Scientist: A glutamate on one strand of ThiS, a sulfur carrier protein from Actinomycetes, stands out as a charge among valines and alanines. Our minibinder lays its first helix across that surface.

The target is: MIELNGRPTPAADRTLEEALASLDLPPTGCAVAVNGEVVPRSEHAVHRLRDGDVVEVVTAVQGG

The starting binder is: SERARRRRRRRIMRIIWRLKALKVLLKEEYPGDPDVEEFIDLIDDAIDAYEEYEEDPGKEQDVIDAIKKLERESKKVDFLERLMKQVLA

The two are predicted to dock like this:
Amino acid sequence: MIELNGRPTPAADRTLEEALASLDLPPTGCAVAVNGEVVPRSEHAVHRLRDGDVVEVVTAVQGG
Amino acid sequence: SERARRRRRRRIMRIIWRLKALKVLLKEEYPGDPDVEEFIDLIDDAIDAYEEYEEDPGKEQDVIDAIKKLERESKKVDFLERLMKQVLA
């Protein structure tokens, strides 16, 4: 169980890329911090999430 | 109460962590935009205030004030306001 933008989310042991894809977030146009450190986009595919991780995601939203 | 203080402290932490992510996003999406660069400076001010607060609990109001300034300034530009709504959610 991780915390994603303040909500408990069952994504422990997944990569960050897998967790973001399950939320229908595009691979570009977002930025992610895990436990207070930004994880660069090039590392999303190899960054494994652990139980208790706190993940904060901010997305660019086009349009409006 | 102690419970309310813990909730506020954790909320401040999450806001700052989202601001770190937002700074990276803004640099990628709006390179060279002077309004965005000015806003990033305010983000850096909030991050700096939080680092002082981590070492000195009496600095909490400085972090809150920096975050409030970001919220006010974001209202001048529609896309910044939308992004700050994500940060503050």
């Amino acid at each position: 169980m991780i915390e994603l933008n303040g909500r408990p989310t069952p994504a422990a042991d997944r990569t960050l890329e897998e967790a973001l894809a399950s939320l229908d977030l595009p691979p570009t146009g977002c930025a992610v911090a895990v436990n207070g450190e930004v994880v660069p986009r090039s590392e999303h595919a190899v960054h494994r999430l652990r139980d208790g991780d706190v993940v904060e995601v901010v997305t660019a939203v086009q349009g409006g | 109460s102690e419970r309310a203080r813990r909730r506020r402290r954790r909320r401040i932490m999450r806001i700052i962590w989202r601001l770190k992510a937002l700074k990276v996003l803004l640099k990628e999406e709006y390179p060279g935009d002077p309004d965005v660069e000015e806003f990033i400076d305010l983000i850096d001010d909030a991050i700096d205030a939080y680092e002082e607060y981590e070492e000195d609990p009496g600095k909490e109001q400085d972090v809150i004030d920096a975050i409030k300034k970001l919220e006010r300034e974001s209202k001048k530009v529609d896309f910044l306001e939308r992004l700050m709504k994500q940060v503050l959610a």

How do they meet?

Colleague: That glutamate is the target's Glu56, and the binder's Arg14, Trp17 and Arg18 gather around it. Further along, binder Ala21 and Leu25 cover mostly nonpolar ground. Nothing here is measured: both the structures and the effects on binding are computed.

Scientist: Is predicted binding tighter or looser after the binder swap W17L?

Colleague: Much looser. Trp17 spreads over the target's Asn35, Gly36, Val54 and Glu56, while leucine reaches only Gly36 and Glu56. Binder Arg10, Ala21 and Val24 lose contacts too, so the broad ring may help seat the whole helix. The starting design remains our baseline.

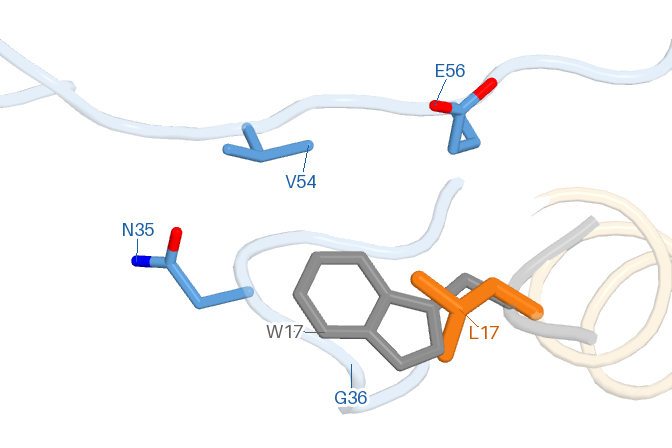
W17L near target Asn35, Gly36, Val54 and Glu56, with the old side chain gray, the new one orange and the target's residues blue. These views use one predicted model apiece and draw its polar contacts as dashes; the discussion ignores those that don't recur across predictions.

Scientist: Would you call Q86I beneficial, detrimental or neutral?

Colleague: Strongly detrimental, by prediction. Gln86, on the binder's fourth helix, hydrogen-bonds to the backbone of target Thr59. Isoleucine has no polar group to offer and only grazes that residue. Several contacts along the first helix also disappear, suggesting that this bond steadies the wider interface.

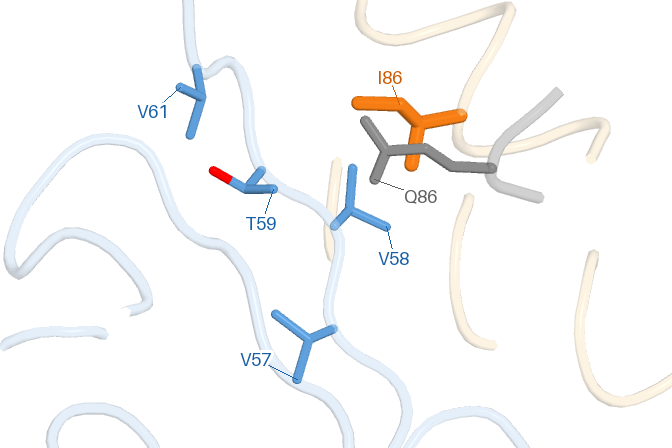
Q86I beside target Val58, Thr59 and Val61.

Scientist: Might the R14H mutant bind more poorly?

Colleague: No, binding should be similar. Arg14 forms a salt bridge with target Glu3 and rests against Glu56. Histidine gives up the bridge but stays against Glu56 and hydrogen-bonds to it, perhaps an even trade. The baseline keeps arginine.

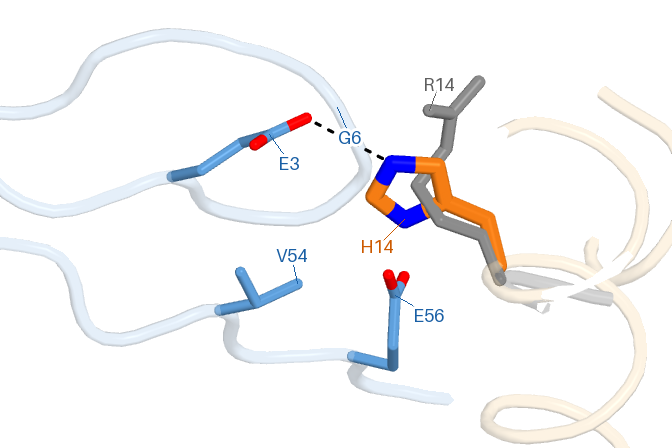
R14H with target Glu3 and Glu56.

Scientist: Tell me if W17Y compromises binding.

Colleague: It doesn't; it is predicted to strengthen it. Tyrosine covers the same target residues as tryptophan. Binder Met13 now reaches target Val54 and Gln86 gains a hydrogen bond to Thr59, although Val24 leaves Ala31. The smaller ring may let its neighbors settle more closely. This mutant becomes the baseline.

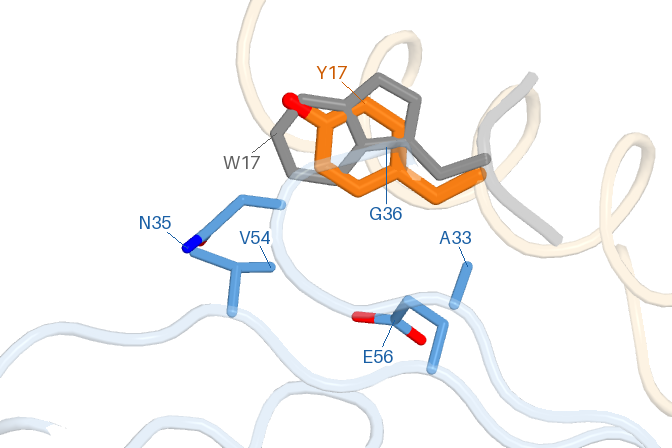
W17Y against target Asn35, Gly36, Val54 and Glu56.

Scientist: Does Y17D make it tighter or looser?

Colleague: Looser, in the prediction. Of the target residues under the ring, aspartate touches only Glu56, and binder Met13 slips off Val54. A short acid leaves the patch uncovered and probably suffers from sitting beside another negative charge.

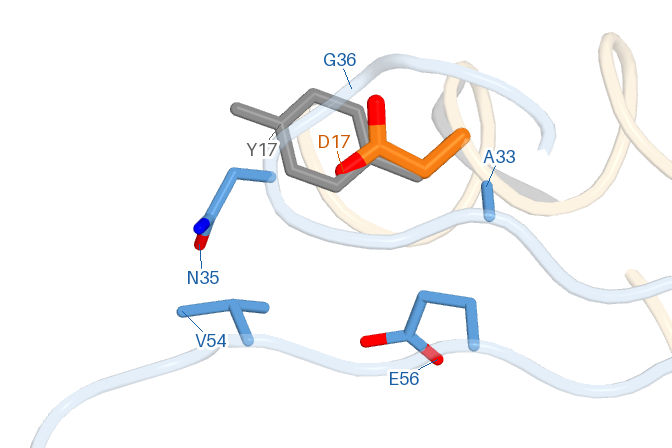
Y17D near target Asn35, Gly36, Val54 and Glu56.

Scientist: Choose a label for R10Q: beneficial, detrimental or neutral.

Colleague: Neutral, as computed. Arg10's salt bridge with target Glu3 goes, and glutamine finds no lasting partner. That bridge seems dispensable, perhaps because binder Arg14 also pairs with Glu3. The baseline is unchanged.

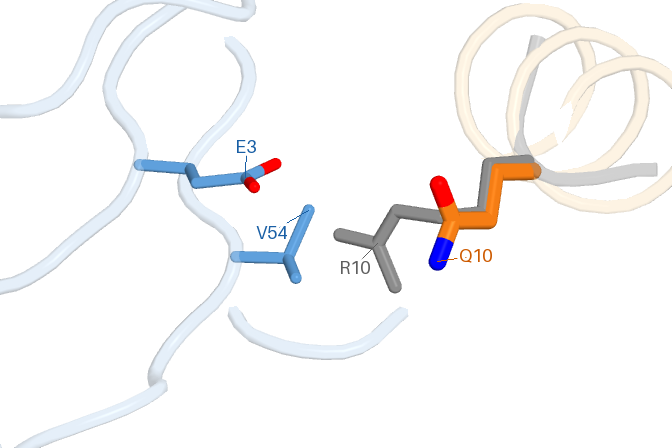
R10Q with target Glu3 and Val54.

Scientist: Would you expect poorer binding from L22Q and L25D together?

Colleague: Yes, far poorer binding is expected. Binder Leu22 only brushes target Val58, whereas Leu25 nestles against Cys30, Val58, Thr59 and Ala60. The mutant has no reliably predicted placement, so its contacts can't be read. Forcing an acid into that largely nonpolar spot is a plausible cause, but the swaps aren't separated.

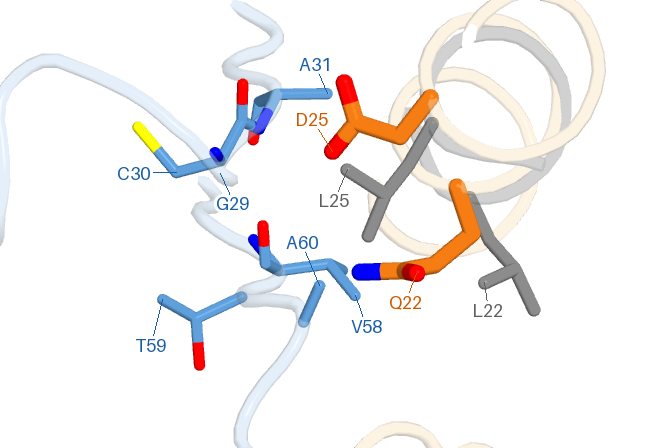
L22Q and L25D, laid onto the earlier design's pose, near target Cys30, Val58, Thr59 and Ala60.

Scientist: Does L25K compromise binding?

Colleague: Yes, modelled binding is compromised. Lysine hydrogen-bonds to the backbone of target Gly29 and touches Ala31, but abandons leucine's contacts with Cys30, Val58, Thr59 and Ala60. The new bond apparently can't repay the lost hydrophobic packing.

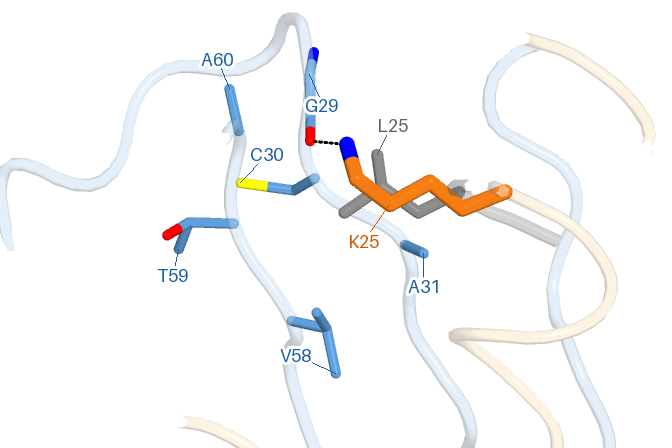
L25K among target Gly29, Cys30, Ala31, Val58 and Ala60.

Scientist: Tighter or looser with Y17D plus R18K?

Colleague: Looser is the prediction. Lysine keeps Arg18's salt bridge to target Glu56 and its contact with Val58, while binder Arg14 shifts from Glu3 toward Glu56 and Asn5. Aspartate again leaves Asn35, Gly36 and Val54 without the ring. Since Y17D also sets the design back alone, it is the likelier cause.

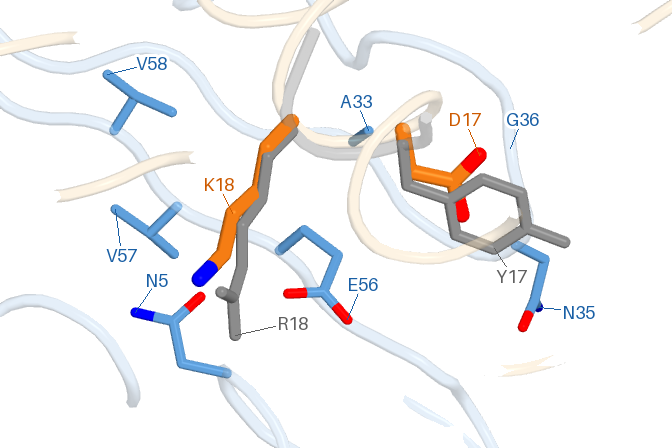
Y17D and R18K near target Asn35, Gly36, Glu56 and Val58.

Scientist: Are M13R and Y17F together beneficial, detrimental or neutral?

Colleague: Predicted to be severely detrimental. Phenylalanine touches the same target residues as tyrosine, but arginine loses Met13's hold on Val54. Binder Lys20 also loses its bond to the Gly36 backbone, and Ala21 its contact with Val32. The new charge, the missing hydroxyl or both could be responsible.

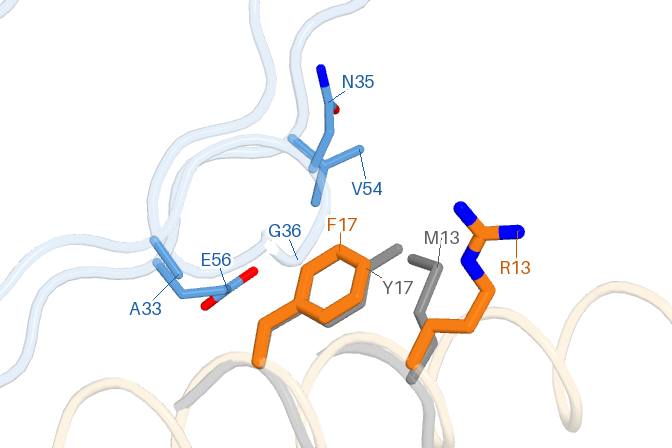
M13R and Y17F with target Asn35, Gly36, Val54 and Glu56.

Scientist: Might A21V bind the target more poorly?

Colleague: Yes, it should bind much more poorly. Ala21 sits against target Ala31 and Val32. Valine keeps those and adds Ala33 and Val58, so lost contacts don't explain the result. It may crowd a close fit, and its branched side chain is also less suited to a helix.

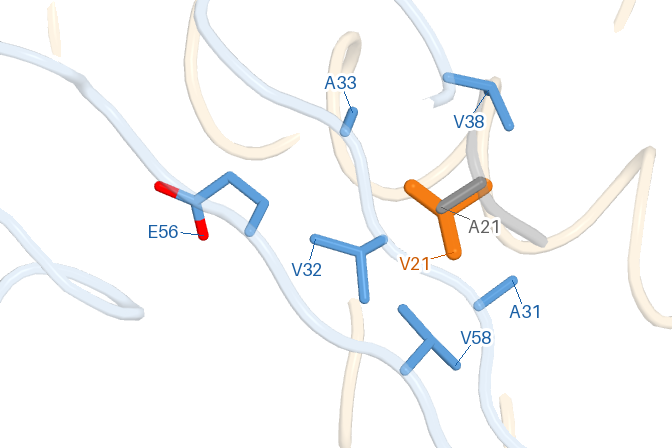
A21V against target Ala31, Val32, Ala33 and Val58.

Scientist: Tell me whether M13F compromises binding.

Colleague: It does, according to the prediction. Phenylalanine rests on target Val54 as methionine does, but binder Arg14 loses its salt bridge to Glu3. A rigid ring may fit less easily than a flexible chain, though the contacts leave the cause uncertain.

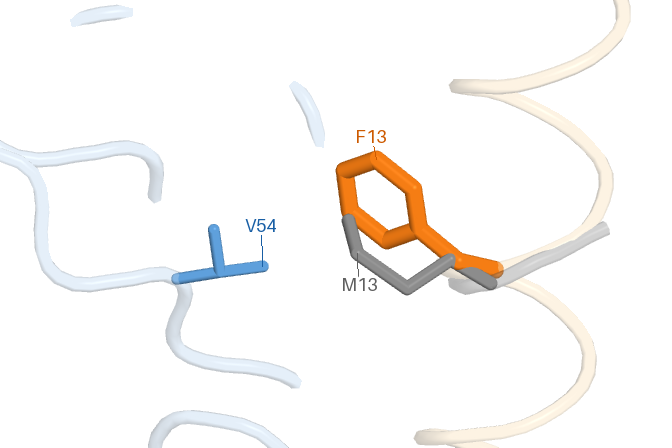
M13F beside target Val54.

Scientist: Do R14E and E29T tighten or loosen the binding?

Colleague: They are expected to loosen it. In place of Arg14's salt bridge to target Glu3, glutamate brings a negative charge close to both Glu3 and Glu56. Threonine meanwhile loses binder Glu29's contact with target Ala60. Repulsion is a reasonable explanation, though neither swap is tested alone.

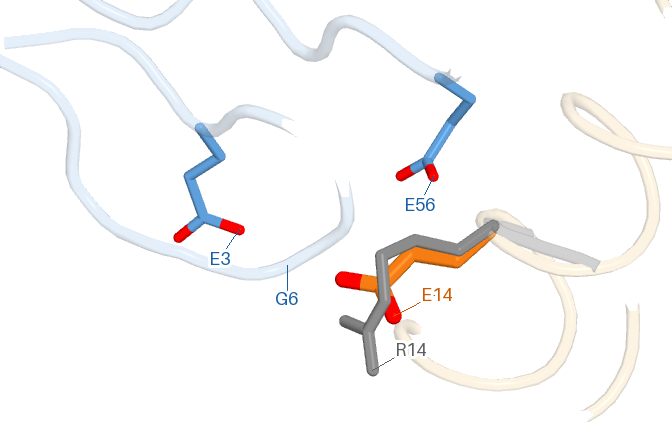
R14E near target Glu3, Gly6 and Glu56.

Scientist: Which label fits R18K with D33N: beneficial, detrimental or neutral?

Colleague: Beneficial, as modelled. Lys18 preserves arginine's salt bridge to target Glu56 and contact with Val58, and adds a hydrogen bond to Asn5, while binder Leu25 loses touch with Ala60. Position 33, in a binder loop, has no stable target contact before or after. The lysine offers a visible explanation, but the gain belongs to the pair. Both swaps join the baseline.

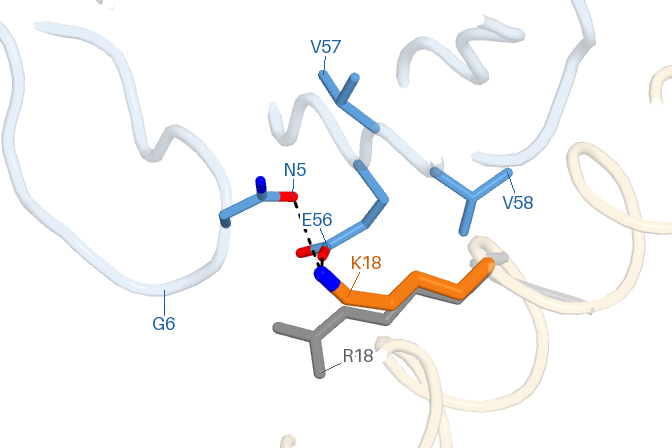
R18K with target Asn5, Glu56 and Val58.

Scientist: Should we expect R11L to bind more poorly?

Colleague: No, predicted binding is about the same. Neither arginine nor leucine engages the target from this spot on the first helix. Binder Arg14 trades its bridge to Glu3 for bonds to Glu56 and the Asn5 backbone, with no apparent net effect. Arg11 stays.

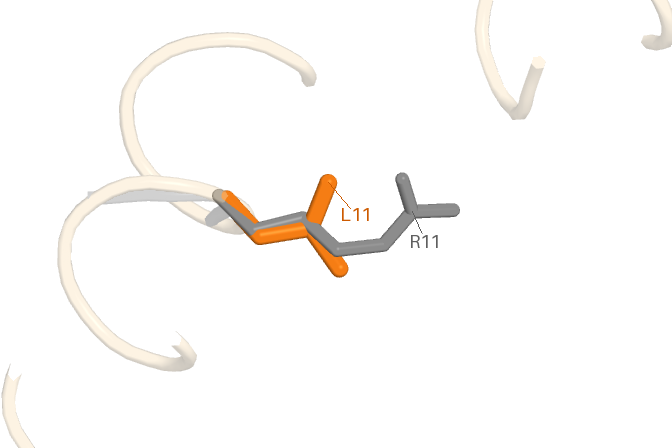
R11L, with no target residue close enough to be drawn.

Scientist: Is binding compromised by R10H?

Colleague: No, it is computed to be stronger. Histidine replaces the salt bridge to target Glu3 with a hydrogen bond and lies against that residue. Binder Arg14 gains a bridge to Glu56 and a bond to the Asn5 backbone. Given that glutamine makes no difference here, the ring's fit probably matters more than charge. This is the new baseline.

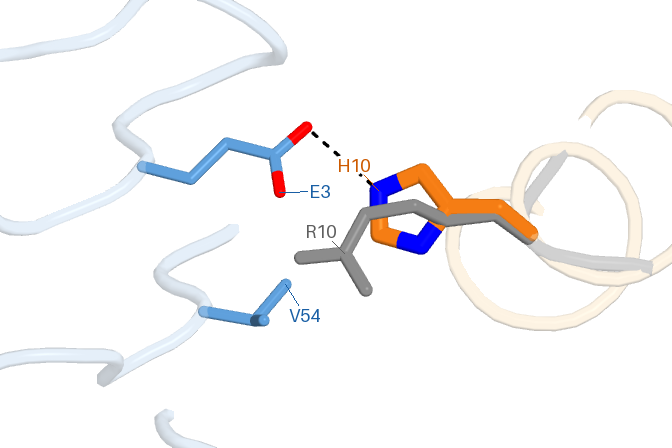
R10H with target Glu3 and Val54.

Scientist: On this baseline, is L25K tighter or looser?

Colleague: Looser again, by prediction. Leucine lies against target Gly29, Cys30, Val58, Thr59 and Ala60, and lysine exchanges that for a bond to the Gly29 backbone and contact with Ala31. The apparent preference for a hydrophobic side chain survives the changes elsewhere.

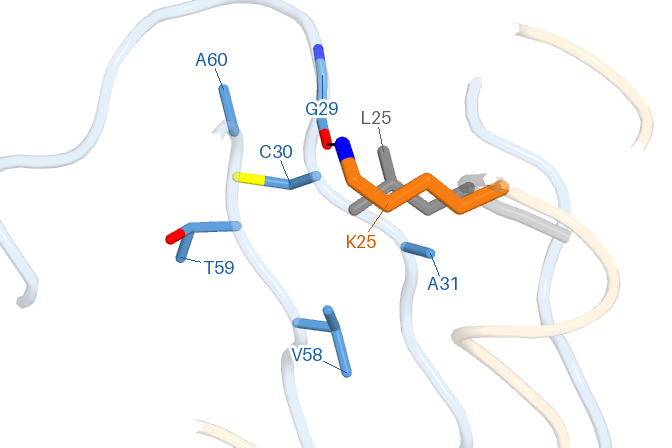
L25K near target Gly29, Cys30, Ala31, Val58 and Ala60.

Scientist: And is Y17A beneficial, detrimental or neutral?

Colleague: Detrimental, in the computed comparison. Alanine retains target Glu56 but can't reach Asn35, Gly36 or Val54, and binder Lys18 loses its bonds to Asn5 and the Val57 backbone. New salt bridges from binder Lys20 to target Glu37 and binder Glu28 to target Arg41 don't seem to make up for the ring.

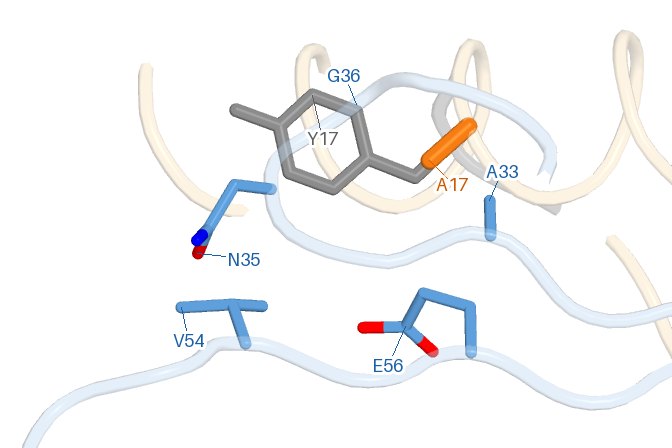
Y17A near target Asn35, Gly36, Val54 and Glu56.

Scientist: Might the mutant with A21K and R82A bind more poorly?

Colleague: Yes, much poorer binding is expected. The binder adopts a different pose, with Lys21 pairing with target Glu43 where Ala21 had fitted against Ala31 and Val32. On the fourth helix, Arg82's contact with target Val61 gives way to a faint one between alanine and Val58. Lysine probably can't fit the original spot, but either swap may contribute.

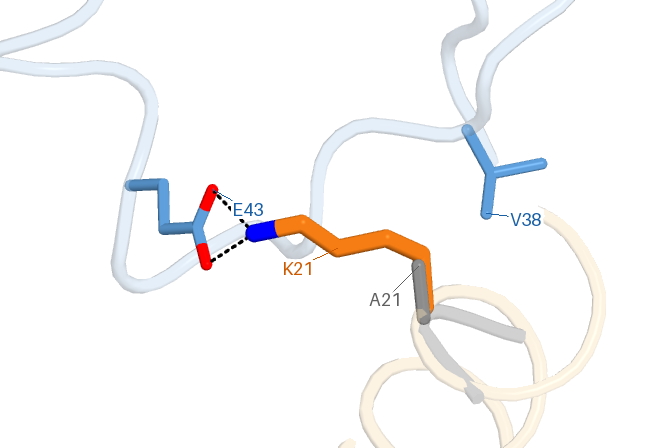
A21K near target Val38 and Glu43, with the old binder laid onto the new pose.

Scientist: Which design comes out best overall?

Colleague: The one carrying R10H, W17Y, R18K and D33N. It is predicted to bind far better than the starting design, and its interface is modelled with confidence.

Its sequence is: SERARRRRRHRIMRIIYKLKALKVLLKEEYPGNPDVEEFIDLIDDAIDAYEEYEEDPGKEQDVIDAIKKLERESKKVDFLERLMKQVLA

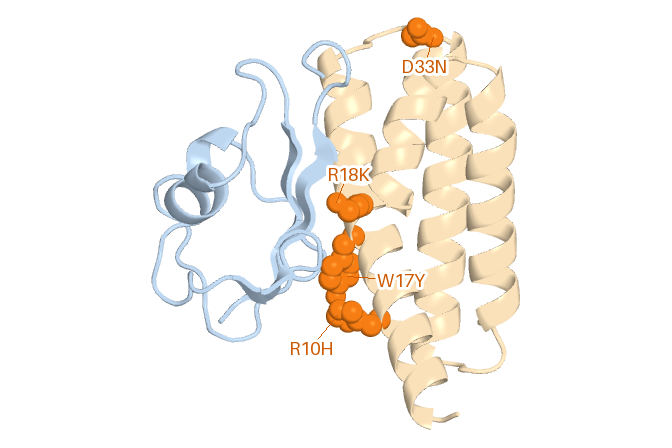
The final complex, with the target pale blue, the binder pale orange and the side chains that differ from the start as orange spheres.

Scientist: So what does this target want from a binder?

Colleague: The predictions favor a helix with an aromatic ring at position 17, tyrosine being the best tried, covering target Asn35, Gly36, Val54 and Glu56. Beside it, they favor flexible Met13 on Val54, tiny Ala21 against Ala31 and Val32, and hydrophobic Leu25 between Cys30 and Val58. The target's Glu3 and Glu56 suit positive or hydrogen-bonding partners: histidine at binder position 10, arginine or histidine at 14, and lysine or arginine at 18. From the fourth helix, Gln86 supplies a hydrogen bond to the Thr59 backbone that appears worth keeping. The same predictions argue against acids facing those glutamates, losing the ring at 17, adding bulk at 21 and putting a charge at 25.